The binder, a nanobody, covered a surface of the toxin MqsR made mostly of β-strands and their adjoining loops, where nonpolar side chains lay among charged ones. All structures and outcomes here were predicted, and none was measured.

Target sequence: MEQDYLDEGLRRLATDPGFRPAGWTDRDIRDFYRLIQCVRAANVETDLRNMRLLRIEPHNSGDPTRAWATLSSGRVIDLTFRYSGNHAAVVFGVVTVEMEPQR

Starting binder sequence: QWQLVESGGGLVQAGGSLRLSCTASGFTSRIYLTGWYRQTAGNEREWVAFITSGGGIDYADSVKGRFTISRDNAKNTVYLQMNSLKPEDTAVYYCATSTMSGRTMKLYWGQGTPVTVSS

Folding the sequences together gives this model.
């Protein structure tokens, strides 16, 4: 499947091995590269959903084109499965983290 | 109102075991992920383990094979079984839980439970 990116930081991480986004661990980066490699090898979204190593889970919305992938440290990547003509693609999105105040 | 209650910390000799618990209550949204983190003085919190609502699990390399995360959905409780403890495991252990909506994660932290591993 092809890859597309909603966030320029994710695109740069995927294409520039010297780039390290703020707050990403080395293990997060390696997990993301593994996810990209699996997307390149996959033909359809069920190939990816069946790979338990990737920890791909459905959105709470129930939208079958959307999913979450959980990297190490609990970092979550938003996935959109897109089909257009003869092409299948995964669109990667950043998940925004909002901290709730401790009591 | 939401609460995360951690328990099971304490003093233990090297090679010993402890079981930490994190019980969630009062959440209005479905919990997606619960994790354990630890922190020593003067350092950033270090991720230890997580479990997702779909049963996805992972561990930091430093604890693989020694620690086991599990969940009891009936009790809204996540456990961290810590075996073969080392002095390097000494830290304050924090439970964290998250809820997800679209591309937004809300992250909730417990107050921490101290663990001391003596040689």
């Amino acid at each position: 499947m092809e890859q597309d990116y909603l966030d320029e930081g994710l695109r740069r991480l995927a294409t520039d091995p010297g780039f390290r986004p703020a707050g990403w661990t080395d293990r997060d980066i390696r997990d993301f590269y593994r996810l990209i490699q699996c997307v390149r090898a996959a033909n359809v979204e069920t190939d990816l959903r069946n790979m338990r190593l990737l920890r791909i889970e459905p959105h709470n919305s129930g939208d079958p084109t959307r999913a979450w992938a959980t990297l190490s440290s609990g970092r979550v990547i938003d996935l959109t499965f897109r089909y257009s003509g003869n092409h299948a693609a995964v669109v990667f999105g950043v998940v925004t983290v909002e901290m709730e105040p401790q009591r | 109102q939401w609460q995360l209650v951690e328990s099971g910390g304490g003093l233990v000799q090297a090679g010993g075991s402890l079981r930490l618990s994190c019980t969630a209550s009062g959440f209005t949204s479905r919990i997606y992920l619960t994790g354990w983190y630890r922190q020593t003085a003067g350092n950033e919190r270090e991720w230890v383990a997580f479990i997702t609502s779909g049963g996805g699990i992972d561990y930091a390399d430093s604890v693989k094979g020694r620690f086991t995360i599990s969940r009891d959905n009936a009790k809204n409780t996540v456990y961290l079984q810590m075996n073969s403890l080392k002095p390097e495991d000494t830290a304050v252990y924090y439970c964290a839980t998250s809820t997800m909506s679209g591309r937004t994660m809300k992250l909730y932290w417990g107050q921490g439970t101290p663990v001391t591993v003596s040689s």

## Trial 1: G54P

Binder G54, in CDR2, hydrogen-bonded through its backbone to target E57. For G54P, the predicted binding verdict was strongly unfavorable, and the starting design stayed. No reliable binding pose emerged. Proline lacks an amide hydrogen and restricts the backbone, so it probably disrupted that bond or the loop's shape.

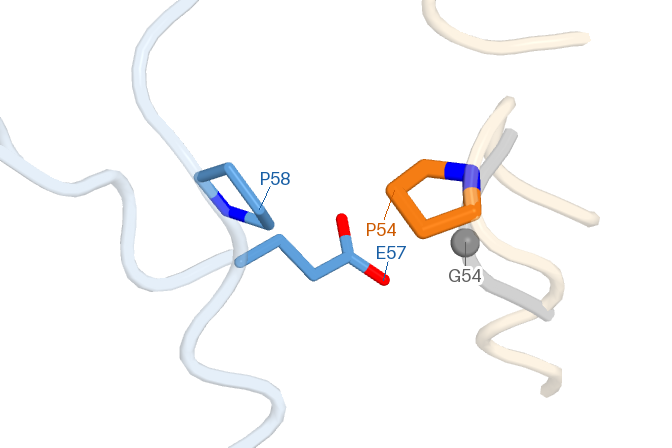
G54P, with the old residue in gray, the new one in orange and target E57 and P58 in blue. Here and below, any dashes link polar atoms that lie close in one sampled model; some don't hold up in repeat predictions, and the text doesn't count them.

## Trial 2: S53D/L107F

Binder S53 grazed target E57, while binder L107, in CDR3, lay against target V97 and M99 and paired its backbone with target E98 and E100. Due to S53D/L107F, the modelled interaction was severely undermined, and both replacements were dropped. The binder could not be placed confidently. Charge repulsion from aspartate or crowding by phenylalanine may have contributed.

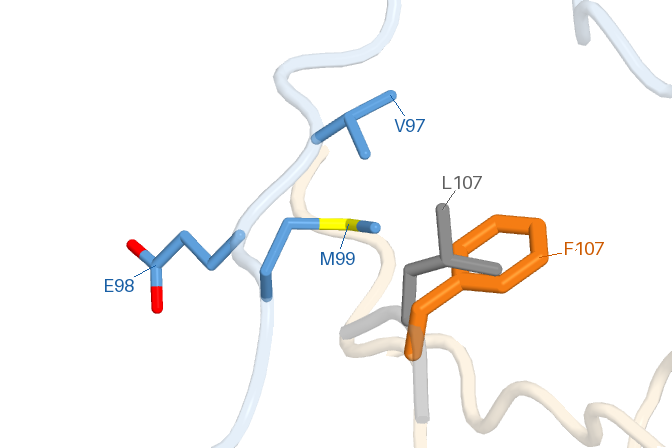
L107F beside target V97, E98 and M99.

## Trial 3: S53Y

Binder S53, at the fringe of target E57, was next replaced alone. Against the best design so far, the S53Y variant won on predicted affinity and was carried forward. Tyrosine found no lasting contact, but binder R30 gained a hydrogen bond to target N60, suggesting an indirect benefit.

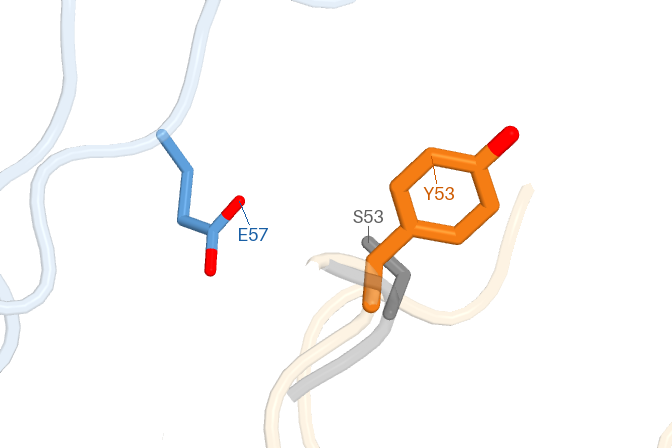
S53Y near target E57.

## Trial 4: S101H/L107Q

Binder S101 brushed target W68, and binder L107 rested on target V97 and M99. The S101H/L107Q variant was predicted to perform better against the target than the best design so far, and both replacements were kept. Histidine remained peripheral, while glutamine lost leucine's packing but retained the backbone bonds to target E98 and E100. These contacts did not explain the gain.

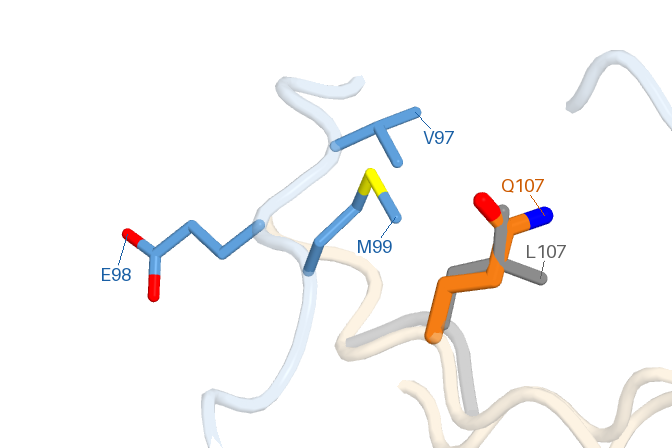
L107Q alongside target V97, E98 and M99.

## Trial 5: L33F

Binder L33, in CDR1, sat against target G74. Set against the best design so far, the L33F variant was a much weaker predicted binder and was discarded. The ring also reached target T70, but among other shifts, binder F50 lost contact with target G74. The two rings may have competed for space.

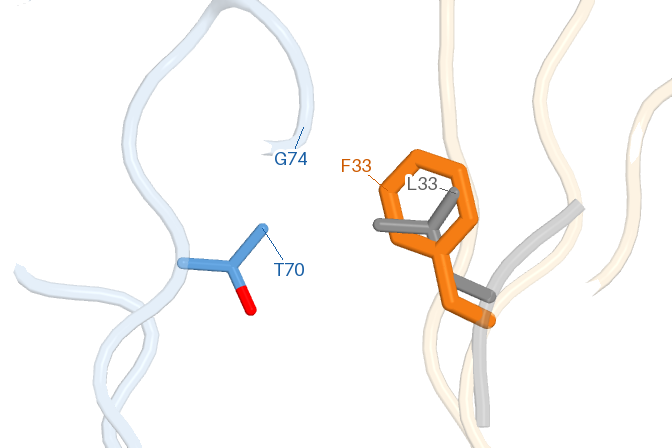
L33F with target T70 and G74.

## Trial 6: G54K/G102S

Binder G54 and G102 made backbone hydrogen bonds to target E57 and W68, respectively. G54K/G102S yielded a binder expected to grip less firmly than the best design so far, and it was set aside. Lysine lay against target E57 and P58 without the backbone bond, whereas serine kept its bond and added one to target R66. Losing either glycine's conformational freedom may have outweighed the new contacts.

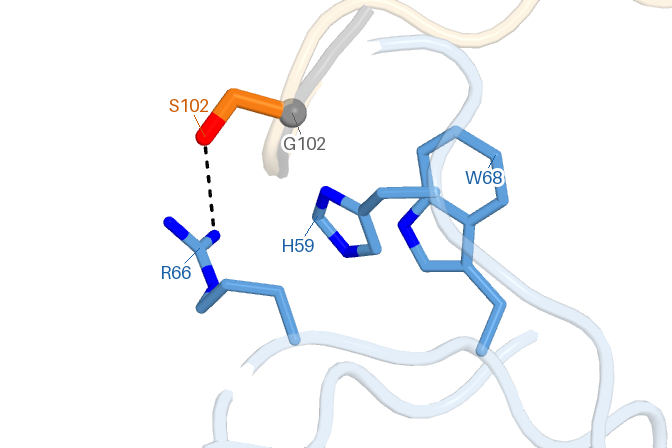
G102S among target H59, R66 and W68.

## Trial 7: F50P/D58N

In CDR2, binder F50 covered target R55, T70 and S72 through G74, while binder D58 formed salt bridges with target R27 and R55. For F50P/D58N, the computed verdict was strongly unfavorable, and neither was kept. Proline touched only target G74, and asparagine hydrogen-bonded to target S72. Giving up both aromatic packing and charge pairing was the likely cost.

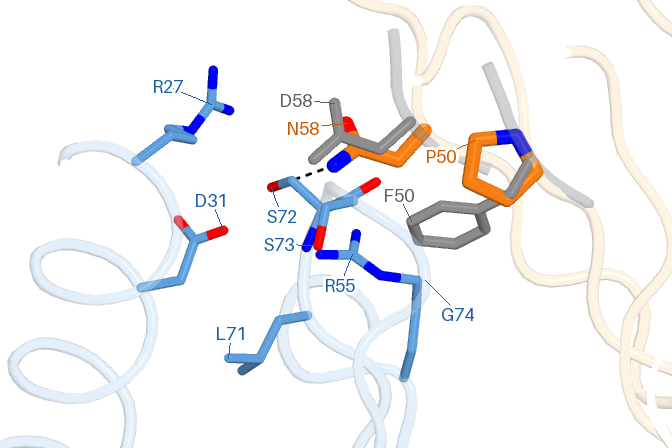
F50P/D58N with target residues including R27, R55, S72 and G74.

## Trial 8: M105L/Q107M

Binder M105 nestled against target V76 and V97, and both it and binder Q107 paired their backbones with the target stretch from T96 to E100. Due to M105L/Q107M, the predicted interaction was badly undermined, and the pair was rejected. No dependable pose remained. Branched leucine may have fitted poorly, but its effect could not be separated from methionine's.

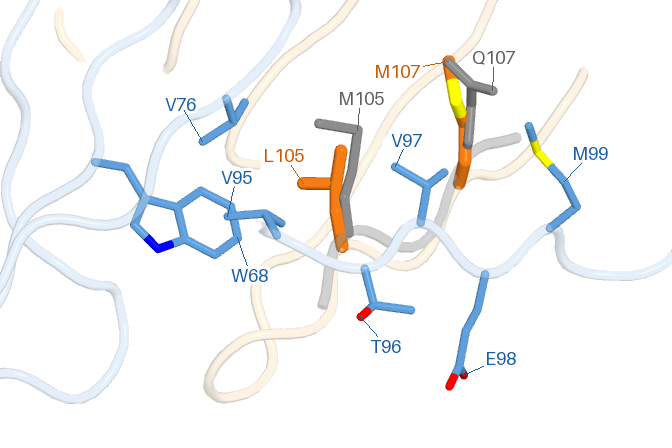
M105L/Q107M beside target W68, V76 and V95 through M99.

## Trial 9: M105R

Binder M105, resting on target V76 and V97, was now replaced alone. Against the best design so far, the M105R variant won on computed affinity and was adopted. Arginine kept the backbone pairing and the contact with target V97, left target V76, and hydrogen-bonded to the backbone of target G74. Its long stem probably preserved packing while its polar tip added an anchor. Elsewhere, binder Q111 gained a hydrogen bond to the backbone of target R103.

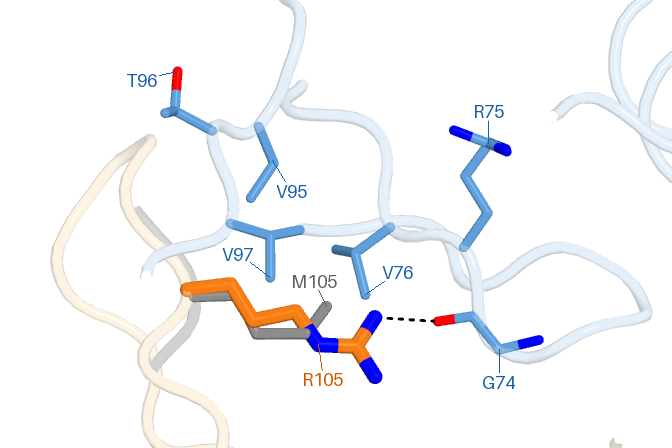
M105R with target G74 through V76 and V95 through V97.

## Trial 10: H101F

Binder H101 only skimmed target W68. The H101F variant was predicted to perform on par with the best design so far, so histidine stayed. Phenylalanine made the same glancing contact, suggesting that neither ring contributed much directly.

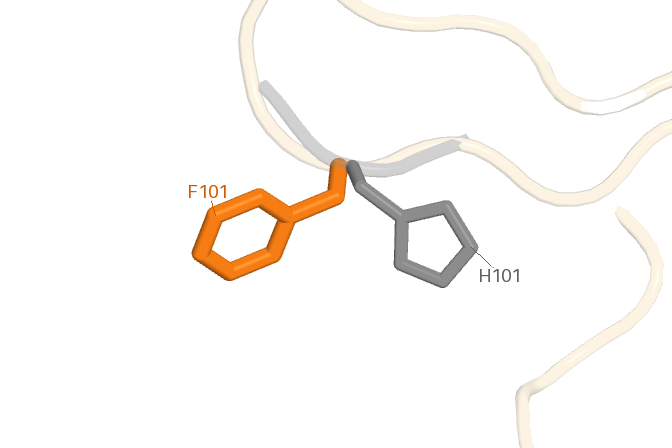
H101F, with no target residue close enough to be drawn.

## Trial 11: G102T/R105Y

Binder G102 hydrogen-bonded to target W68, and the side chain of binder R105 engaged target G74 and V97. Set against the best design so far, the G102T/R105Y variant was a far weaker modelled binder and was dropped. Its placement was uncertain. Branched threonine could have strained CDR3, or rigid tyrosine could have failed to follow arginine's path.

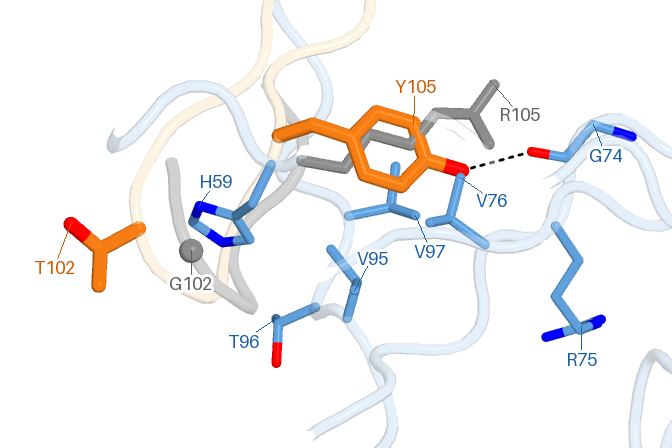
G102T/R105Y near target H59, G74, V76 and V97.

## Trial 12: T52K/D58Y

Binder T52 hydrogen-bonded to target E57 and touched target T70, while binder D58 paired with target R27 and R55. T52K/D58Y yielded a binder predicted to grip far less firmly than the best design so far, and it went no further. No convincing pose was found. Adding a positive charge and removing a negative one near the target's arginines was a plausible cause, as was the extra bulk.

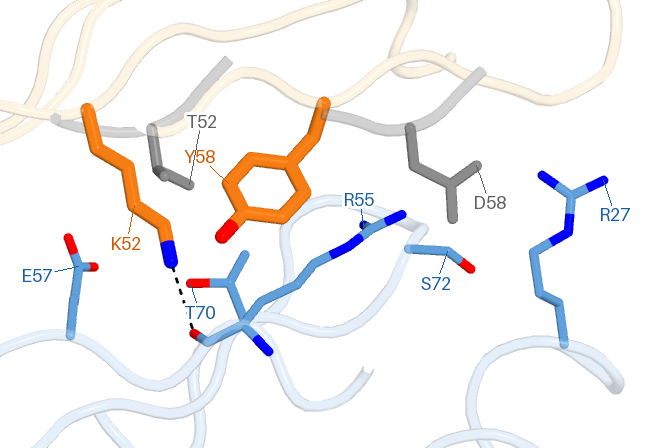
T52K/D58Y with target R27, R55, E57, T70 and S72.

## Trial 13: F50P

Binder F50 spanned target R55, T70 and S72 through G74. For F50P alone, the predicted verdict was unfavorable, and phenylalanine stayed. Proline reached only target S72. New contacts elsewhere, including a salt bridge from binder R103 to target D78, apparently could not make up for the ring's broad coverage.

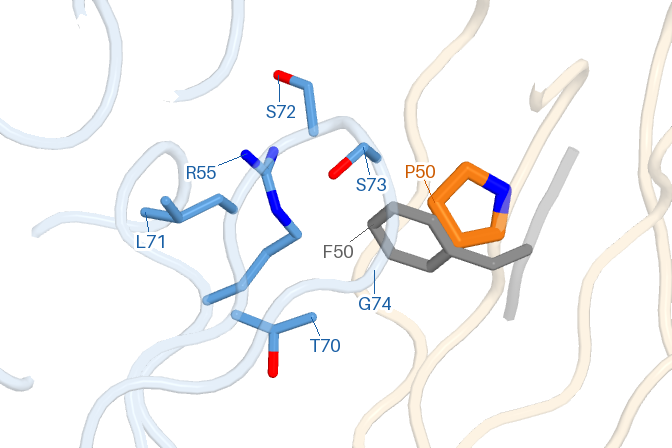
F50P beside target R55 and T70 through G74.

## Trial 14: F50L/G102P

Binder F50 lay across the target's S72 to G74 turn, and binder G102 bonded through its backbone to target W68. Due to F50L/G102P, the computed interaction was severely undermined, and both were discarded. The complex had no trustworthy arrangement. Leucine may have covered too little surface, or proline may have distorted CDR3.

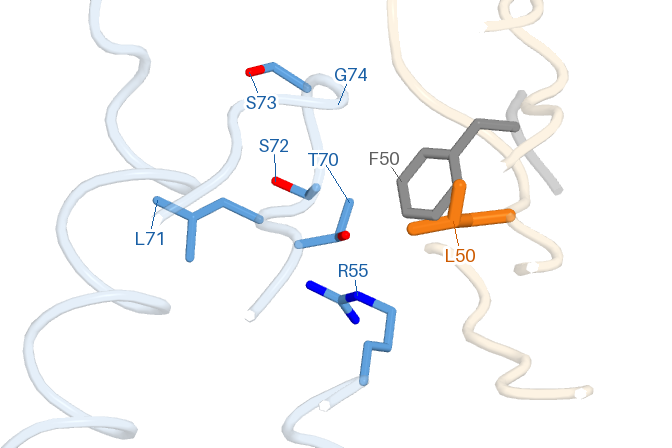
F50L against target R55 and T70 through G74.

## Trial 15: Y53H

Binder Y53 made only marginal contact with target E57. Against the best design so far, the Y53H variant tied on predicted affinity, and tyrosine was retained. Histidine was equally peripheral, so either ring may have served the same indirect role.

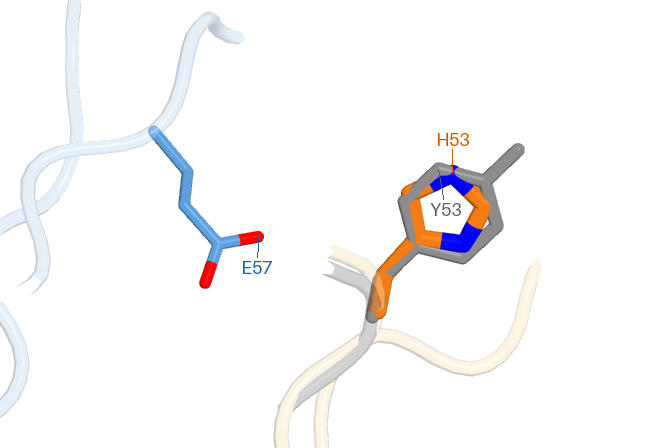
Y53H near target E57.

## Trial 16: Y53S/R105L

Binder Y53 grazed target E57, while binder R105 bonded to target G74 and leaned on target V97. The Y53S/R105L variant was predicted to perform far worse than the best design so far and was rejected. Serine hydrogen-bonded to target E57, and leucine met target W68, V76, V95 and V97. However, the bond to target G74 vanished, as did that from binder R30 to target N60. Removing two earlier gains probably cost more than the added packing returned.

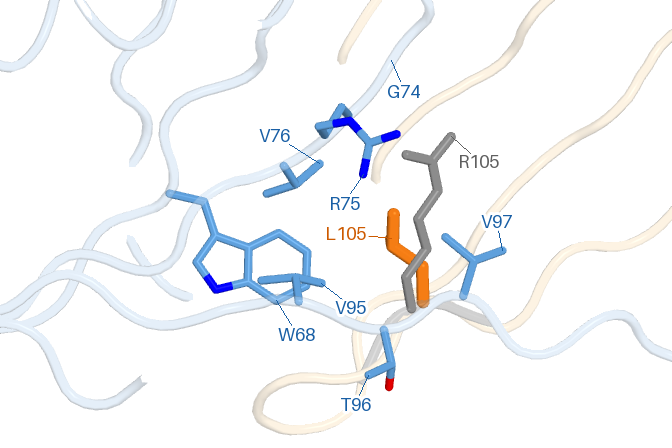
R105L among target W68, G74, V76, V95 and V97.

## Trial 17: Y32V

Binder Y32, in CDR1, pressed against target E57, W68 and V76 and hydrogen-bonded to target T70. Set against the best design so far, the Y32V variant was a much weaker predicted binder and was not kept. Valine touched only target W68, to which binder G102 lost its bond. The site probably needed tyrosine's reach, its hydroxyl, or both.

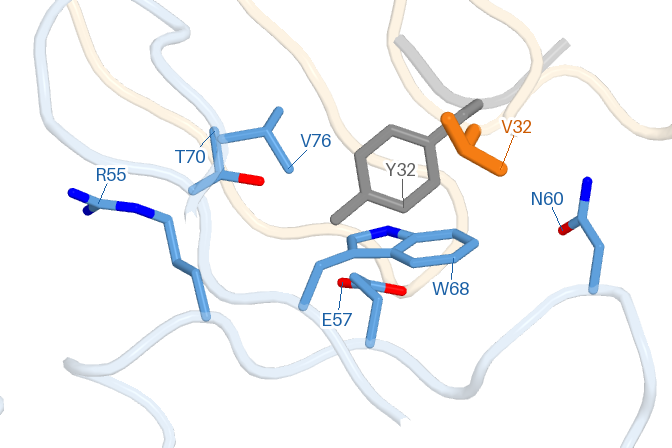
Y32V with target residues including E57, W68, T70 and V76.

## The resulting design

The overall best design carried S53Y/S101H/M105R/L107Q. It was predicted to bind far better than the start, with a confidently modelled interface.

Final binder sequence: QWQLVESGGGLVQAGGSLRLSCTASGFTSRIYLTGWYRQTAGNEREWVAFITYGGGIDYADSVKGRFTISRDNAKNTVYLQMNSLKPEDTAVYYCATSTMHGRTRKQYWGQGTPVTVSS

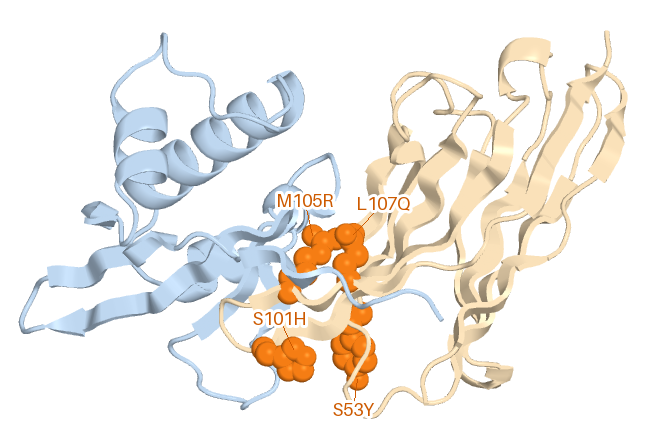
The whole final complex, with the target in pale blue, the binder in pale orange and the side chains that differ from the start as orange spheres.

## What the predictions favored

The predictions favored aromatic side chains at binder positions 32 and 50, covering the target's strands and its S72 to G74 turn, with leucine rather than a larger ring at 33. They also favored a CDR3 whose backbone paired with target T96, E98 and E100, with a long, polar-tipped arginine at binder position 105. At the binder's rim, tyrosine or histidine suited 53 and histidine or phenylalanine suited 101, while glutamine at 107 was introduced only together with S101H.

The best design also kept binder T52 and G54 facing target E57, acidic binder D58 facing target R27 and R55, and flexible binder G102 beside target W68, although positions 52, 58 and 102 were never varied alone. The predictions argued against proline at binder positions 50 and 54, a small side chain at 32 and, less certainly, leucine or tyrosine at 105. Extra contacts were a poor guide when they displaced existing hydrogen bonds or packing.